The target was UPF0235 protein LCC11_36_59 from Verrucomicrobiota, possibly a single domain of it.

Target sequence: MAELNVRVIPNASRDEIVGWHAGALKIKTAVAPESGKANKAICALLAKHLGLPKRAVSVLRGQTNSQKCLLVEGLSEAELRERLGG

Starting nanobody (VHH), numbered sequentially along the chain: QVQLQESGGGLVQAGGSLRLSCAASGNTSSINYMGWYRQAPGKEREFVAGIVGSRTDYADSVKGRFTISRDNAKNTVYLQMNSLKPEDTAVYYCAAVDGEEKQAYWGQGTQVTVSS

Predicted starting complex, target first:
């Protein structure tokens, strides 16, 4: 299993994995942050991008914070970095 | 809502063993991941061990010494800690992740102290 630090930018025109900045992956979402829907959208976007089942990505810490730590099942830390940046 | 109750912490001499338990209660039907984390004074909380279904994963520092297991009938996860070292001293936290809501729940922590 792997942990992934992300920075979420809500209310964007669409959902998008932007890139790495200061050790966190920047992700835009079109979904407003006031419900759990943004968290679900971000987790679904990443699972699809990584080729993983949708249940493989969840929010571990920072549920209500723009800076979050996600849990990624089925990849090592090294595999995760390779698929996201390498 | 999910509540987590840790137990089994305490004081133990180096080389000794402890078994931690974490019982989940409430709406547990969508809990897929359960794991153990620890935080020593002045340090960040770090991963120790995790379990999803029959798959387990461990931090390198505890491999071969710690074993995670789960009793799904009791909604309980265990951490068997063998060959304990002073550097294992920390507050140990249980986490459970709801796969539907994409949300984690955390226990209050249980203190483990390993004396030399």
């Amino acid at each position: 299993m792997a942990e992934l630090n992300v920075r979420v930018i809500p209310n964007a025109s669409r959902d998008e994995i932007v890139g790495w900045h200061a050790g966190a992956l920047k992700i835009k979402t079109a979904v407003a942050p006031e419900s759990g829907k943004a968290n679900k959208a971000i987790c679904a976007l990443l699972a699809k991008h990584l080729g993983l089942p949708k249940r493989a990505v969840s929010v571990l810490r920072g549920q209500t914070n723009s800076q979050k730590c996600l849990l990624v099942e089925g990849l090592s830390e090294a595999e995760l970095r390779e698929r996201l940046g390498g | 809502q999910v509540q987590l109750q840790e137990s089994g912490g305490g004081l133990v001499q180096a080389g000794g063993s402890l078994r931690l338990s974490c019982a989940a209660s409430g709406n547990t039907s969508s809990i897929n991941y359960m794991g153990w984390y620890r935080q020593a004074p002045g340090k960040e909380r770090e991963f120790v061990a995790g379990i999803v279904g029959s798959r387990t994963d461990y931090a390198d520092s505890v491999k071969g010494r710690f074993t995670i297991s789960r009793d799904n009938a009791k909604n309980t996860v265990y951490l068997q800690m063998n060959s304990l070292k002073p550097e294992d001293t920390a507050v140990y936290y249980c986490a459970a992740v709801d796969g539907e809501e994409k949300q984690a729940y955390w226990g209050q922590g249980t203190q483990v102290t390993v004396s030399s």

All structures and binding effects described here were computed, and none was measured.

The first candidate was D57S/K102G/Q103T. The binder's D57, in CDR2, lay against target M1 and hydrogen-bonded to its backbone. In CDR3, Q103 rested on target Q63, while K102 packed against target K40, C43 and S58 and hydrogen-bonded to the backbone of target K54, V57 and V59. The candidate was predicted to bind far worse than the parent, the best design so far. No reliable pose emerged, though glycine would have removed all side-chain packing at 102 and may have loosened the loop.

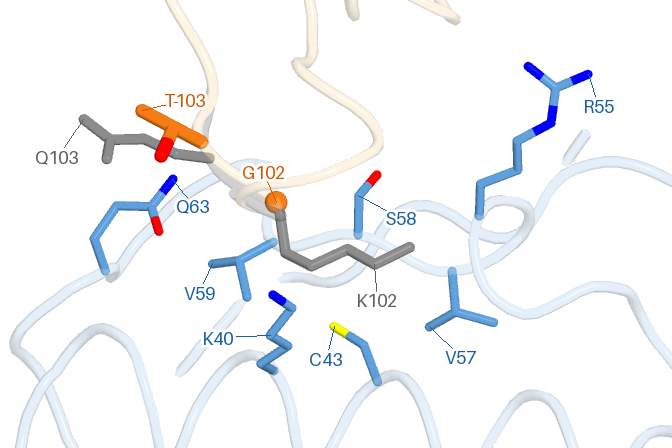
K102G and Q103T near target C43, S58 and Q63, with old side chains gray, new ones orange and target residues blue. In every panel, a dashed line is a polar contact in that particular model; the description keeps to bonds found in a majority of the models.

N32D/Y33H/K102R combined a different residue at 102 with two CDR1 swaps. N32 had hydrogen-bonded to target E73, and Y33 had covered target M1 and L71. This candidate underperformed in silico. D32 formed a salt bridge with target R55, and H33 kept the tyrosine's partners. R102 gained a hydrogen bond to the target's K40 backbone but lost those to K54 and V57. Its positive charge also sat close to target K54, so repulsion may have contributed.

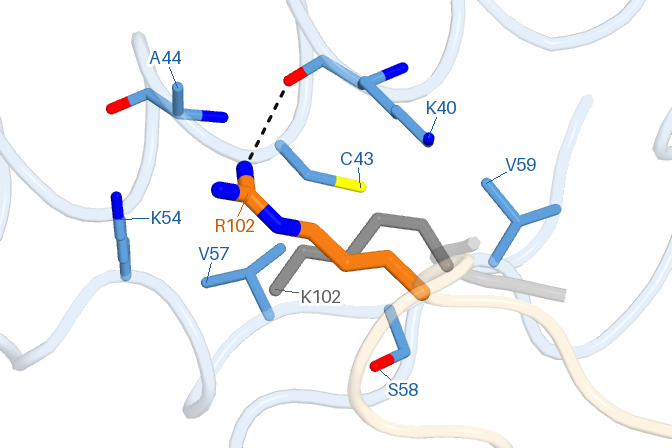
K102R among target K40, C43, K54 and V59.

In G50L/D57L/V97S, the binder's D57 was replaced along with two residues at the margin of the interface. G50 in CDR2 had grazed target M1, and V97 in CDR3 had lightly touched target S58, L60 and L71. The swaps were expected to reduce affinity sharply. The complex could not be modelled with confidence, but leucine's side chain could not have made the aspartate's hydrogen bond, and serine put a polar group beside two target leucines.

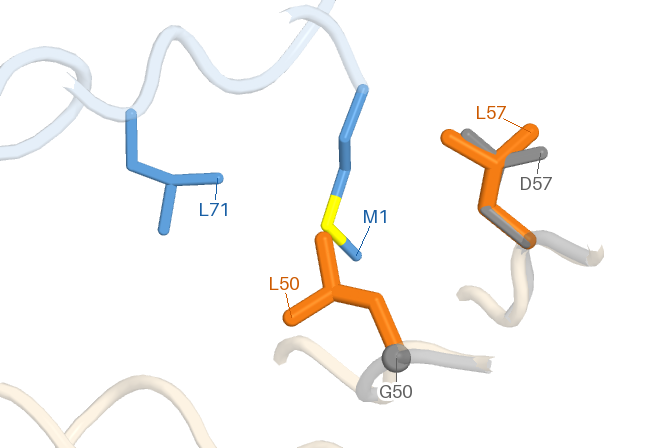
D57L and G50L, overlaid on the parent's pose, near target M1 and L71.

Next came V52L/E101D/A104K. V52 in CDR2 had brushed target M1 and E73, and E101 in CDR3 had formed a salt bridge with target K40. A104 had packed on target L60 and paired backbone to backbone with V59, in a target strand. The candidate was predicted to destabilize the complex severely, and its placement was uncertain. A long, charged lysine may have been a poor fit where alanine had sat tight against the strand.

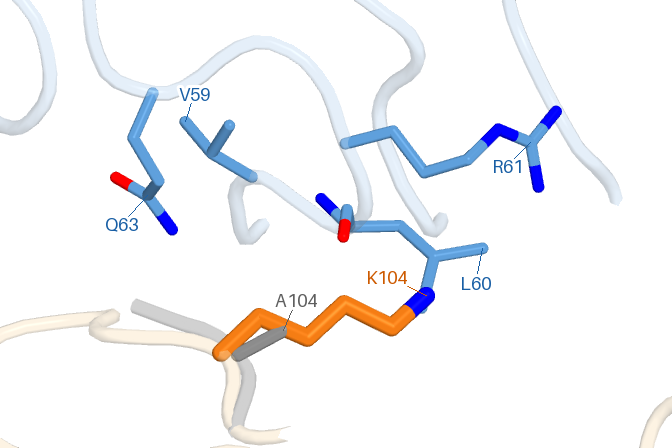
A104K, superimposed on the parent's pose, beside target V59, L60 and R61.

Y33H/G50L/V52L altered three binder residues around target M1, which Y33 had packed against and G50 and V52 had only skimmed. It underperformed by a wide margin in silico and gave no dependable pose. Two enlarged CDR2 side chains might have crowded each other or the tip of the target chain.

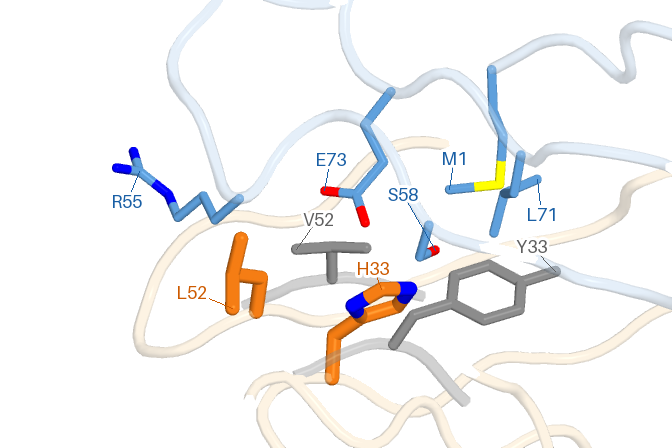
Y33H and V52L near target M1, L71 and E73.

Y33R/D57S/E100D replaced both binder residues that packed on target M1, as well as E100 in CDR3, which had just reached target K40. Much worse binding was predicted. There was no trustworthy pose to inspect, although trading an aromatic ring for a charge beside the target's nonpolar M1 and L71 was a plausible cost.

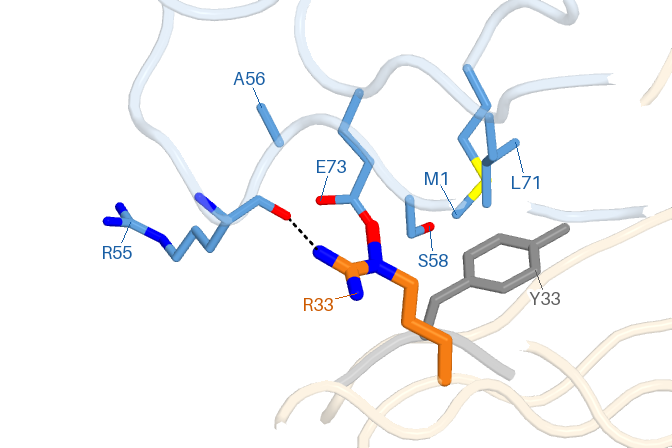
Y33R with target M1, R55, L71 and E73.

N32Q/V97S/A104V lengthened the binder's hydrogen-bond partner for target E73 and changed two small nonpolar residues that had bordered target L60. The swaps were predicted to diminish binding greatly, and the binding mode was unresolved. Valine branches right next to the backbone, which may have hindered the close pairing of position 104 with target V59.

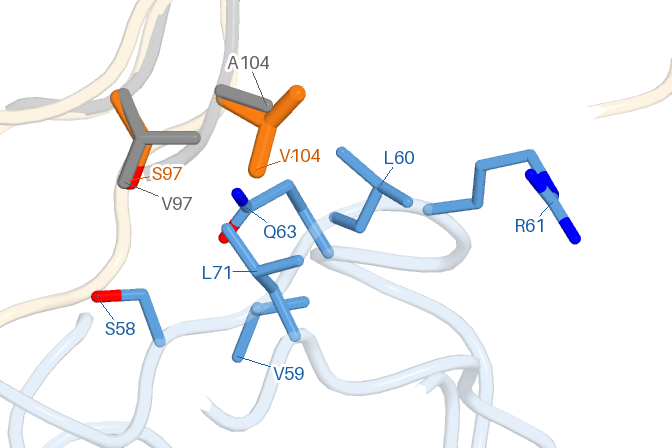
A104V and V97S, placed on the parent's pose, along target S58, V59 and L60.

G50D/I51P changed adjacent CDR2 residues, each in only faint contact with target M1. A steep reduction in affinity was expected, and no convincing complex was obtained. Such faint contacts did not explain the result. Proline, lacking a backbone NH, may instead have disturbed the nanobody's own strand.

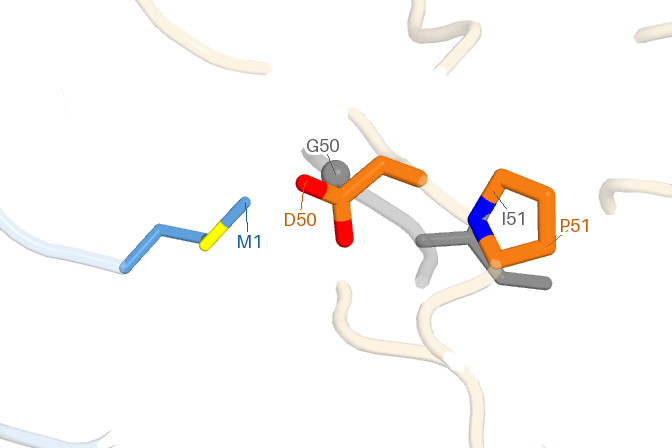
G50D and I51P beside target M1.

In N32I/G50L/V52G, the binder's N32 had been bonded to target E73, while G50 and V52 had sat at the fringe of target M1. The candidate was predicted to bind worse. I32 only grazed target R55, L50 packed on target M1, and G52 made no lasting contact. Y33 moved from target L71 to E73, and K102 lost its packing on target S58 and its bond to target V57. Unlike the earlier G50L candidates, this one held a pose, perhaps because glycine at 52 made room, but the binder's hold on the strand appeared to suffer.

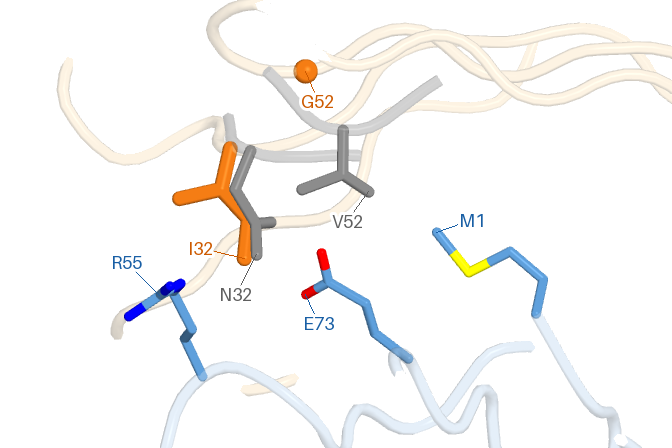
N32I and V52G near target M1, R55 and E73.

N32H/S54R/G99S swapped one residue in each CDR. Of these binder residues, only N32 had a steady contact, its hydrogen bond to target E73. The candidate outperformed the parent in silico and replaced it. H32 packed against target R55, S99 lightly touched the same arginine, and the binder's R54 had no consistent partner. A flat imidazole ring can lie well against arginine, making H32 the likeliest contributor, although the three swaps were not separated.

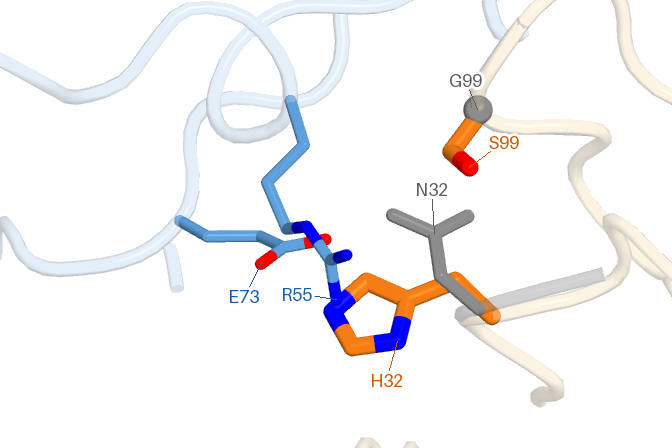
N32H and G99S with target R55 and E73.

G50T/A104P was built on this new parent. G50 had been at the edge of target M1, and A104 had lain on target L60 with its backbone bonded to target V59. The pair was predicted to destabilize the complex heavily. No pose was credible, but proline cannot donate a backbone hydrogen bond and would be expected to interrupt strand pairing.

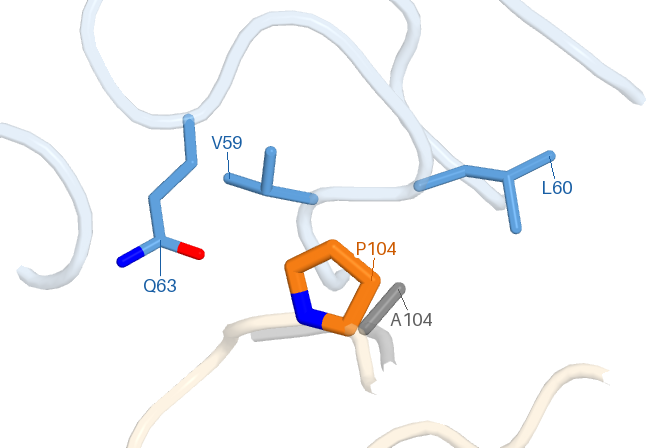
A104P next to target V59, L60 and Q63.

I51A/K102P/Q103F trimmed a binder residue that had skimmed target M1. It also replaced K102, which had bridged the target's helix and strand, and Q103, which had leaned on target Q63. Affinity was expected to fall. A51 and F103 kept their predecessors' contacts, and P102 packed on target N39, K40 and C43 while still pairing with V59. However, the bonds to the backbone of target K54 and V57 disappeared, probably because proline has no side-chain donor. The salt bridge from E101 to target K40 was also lost.

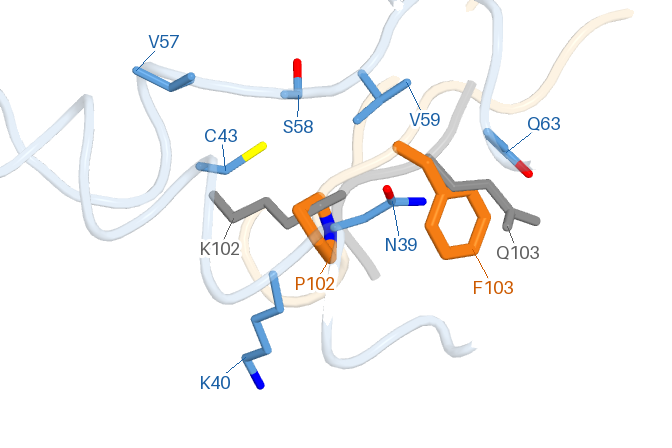
K102P and Q103F near target N39, K40, C43 and Q63.

G50M/E101Y put large side chains in place of the binder's glycine near target M1 and its glutamate paired with target K40. This candidate badly underperformed in silico, with no settled pose. Crowding at 50 and the loss of charge at 101 were both possible causes.

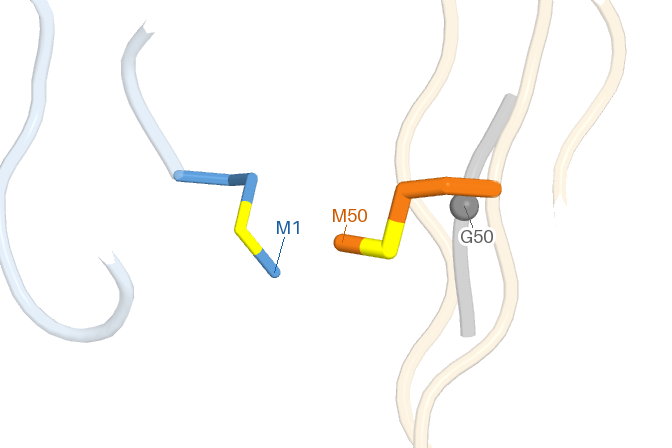
G50M beside target M1.

K102N/Q103S shortened two neighboring CDR3 residues. K102 had touched target K40, C43 and S58 and bonded to the backbone of target K54, V57 and V59, while Q103 had simply packed on target Q63. The pair was predicted to boost binding greatly, and the candidate became the parent. N102 kept all three hydrogen bonds and the packing on C43 and S58, and S103 hydrogen-bonded to Q63. E101 lost its salt bridge, but the backbone of E100 now bonded to target K40. Asparagine probably supplied the same bonds without bringing a positive charge between target K40 and K54, though serine's new bond may have mattered as well.

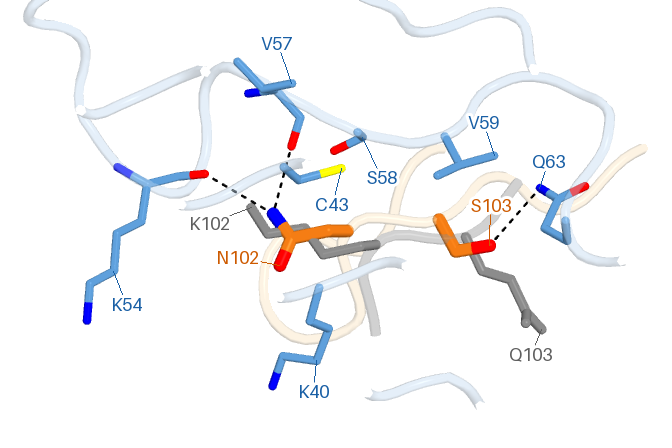
K102N and Q103S with target C43, K54, V57, V59 and Q63.

S99E/N102P replaced the binder's serine at the edge of target R55 and the asparagine bonded to the target backbone. It was predicted to bind far worse. E99 merely brushed R55 and formed no salt bridge. P102 packed on target K40, C43 and S58 and still paired with V59, but again lacked the bonds to target K54 and V57. New contacts from H32 to the target's R55 backbone and from V97 to target S58 apparently did not compensate.

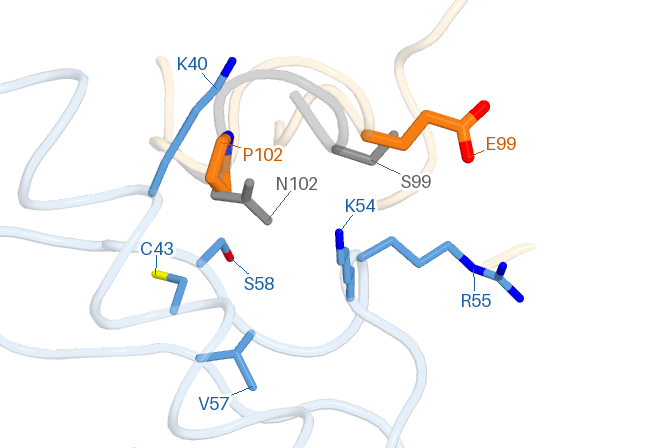
N102P and S99E near target C43, K54, R55 and V57.

H32N/N102E/S103T changed three of the binder's hydrogen-bonding residues. In this parent, H32 had both packed on target R55 and bonded to R55 and E73, N102 had held the target backbone, and S103 had bonded to target Q63. The swaps were expected to reduce affinity drastically, and the pose was unreliable. If the backbone partners at 102 were carbonyl oxygens, as seemed likely, a negatively charged glutamate could not have donated to them.

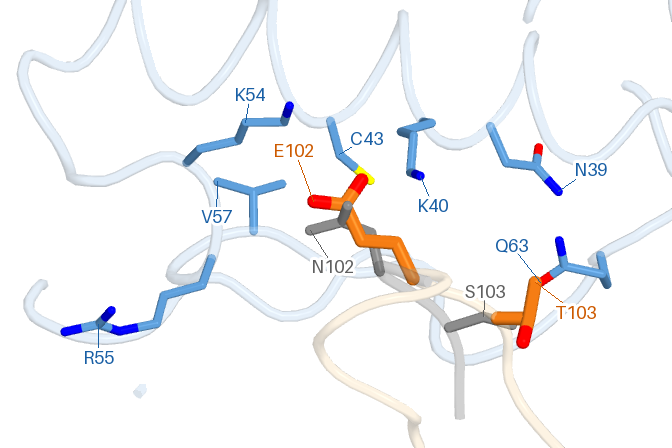
N102E and S103T among target K40, K54, V57 and Q63.

With Y33L/S99R/S103H, the binder gave up the ring over target M1 and L71 and the serines beside target R55 and Q63. A large loss of binding was predicted. L33 reached only M1, H103 touched Q63 without a hydrogen bond, and R99 pressed its positive charge against R55. H32 no longer packed on R55, and N102 lost its bond to target K54 and its contact with target S58. The disturbance seemed to have spread well beyond the swapped residues.

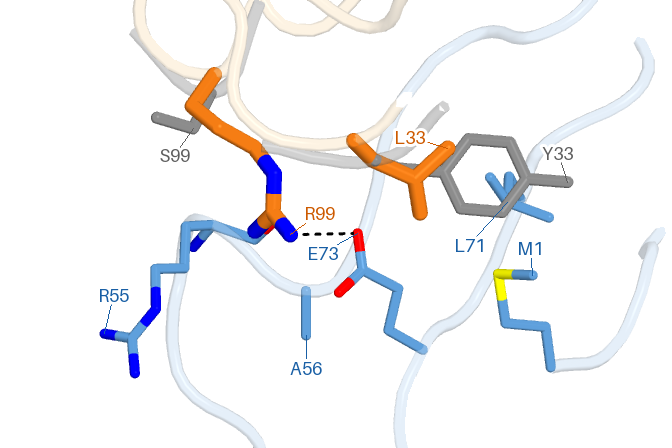
Y33L and S99R near target M1, R55 and L71.

V52F/S99R enlarged two lightly engaged binder residues, V52 near target M1 and E73 and S99 near target R55. The candidate was predicted to destabilize the complex strongly. F52 packed on E73 and R99 on R55, while the binder's D57 lost its bond to M1. H32 came off R55, as in the other S99R candidate, suggesting that arginine competed with histidine for that spot.

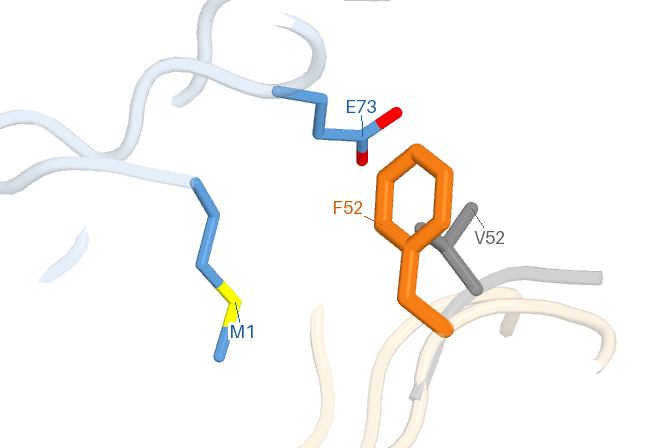
V52F beside target M1 and E73.

H32N/R54S/N102R restored two of the binder's starting residues and put arginine at 102. H32 had engaged target R55 and E73, R54 had no steady partner, and N102 had bonded to target K54, V57 and V59. The candidate underperformed the parent in silico. N32 hardly reached E73, and the binder's S54 remained unengaged. R102 packed on target C43, K54 and S58 and kept two of the bonds, but lost the one to V57. The salt bridge from E101 to target K40 returned, evidently without offsetting these losses.

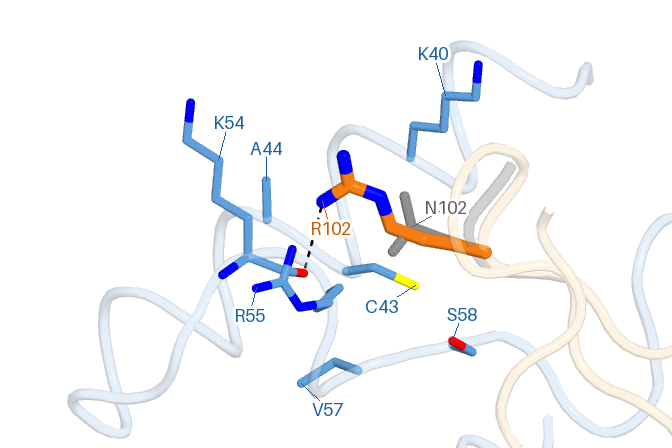
N102R among target C43, K54, V57 and S58.

The best design overall carried N32H/S54R/G99S/K102N/Q103S. It had a confidently modelled interface and was predicted to bind far better than the starting nanobody.

Its sequence: QVQLQESGGGLVQAGGSLRLSCAASGNTSSIHYMGWYRQAPGKEREFVAGIVGRRTDYADSVKGRFTISRDNAKNTVYLQMNSLKPEDTAVYYCAAVDSEENSAYWGQGTQVTVSS

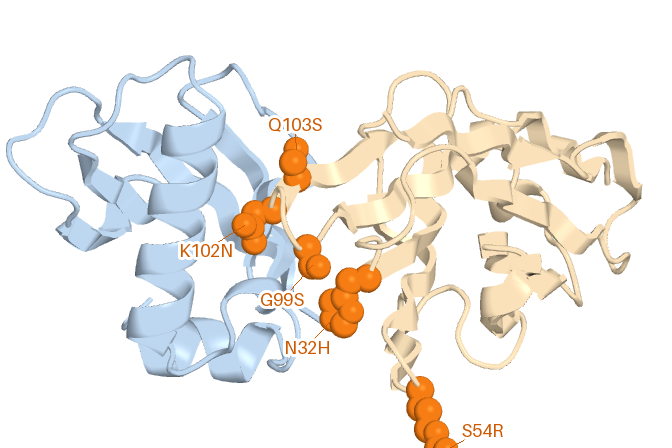
The final complex, with the target pale blue, the binder pale orange and the side chains that differ from the start as orange spheres.

The predictions favored a binder whose CDR3 paired with the target strand from V57 to R61. Binder positions 102 and 104 bonded to the backbone of target V59, while framework Y37 and W106, which were never varied, covered target L60. Position 102 did best with a compact, neutral hydrogen-bond donor, asparagine, alongside a small hydroxyl residue at 103 for target Q63. Alanine was preferred at 104. On the other flank, the models favored histidine at 32 against target R55 and E73, tyrosine at 33 over target M1 and L71, and aspartate at 57 for the M1 backbone. The salt bridge from E101 to target K40 appeared dispensable.

Since swaps always came in groups, these preferences were inferences. With that caution, the predictions argued against glycine, proline, glutamate or arginine at binder position 102, anything larger than glycine at 50 or alanine at 104, and added bulk at 52. They also disfavored new positive charge close to target K54 and R55.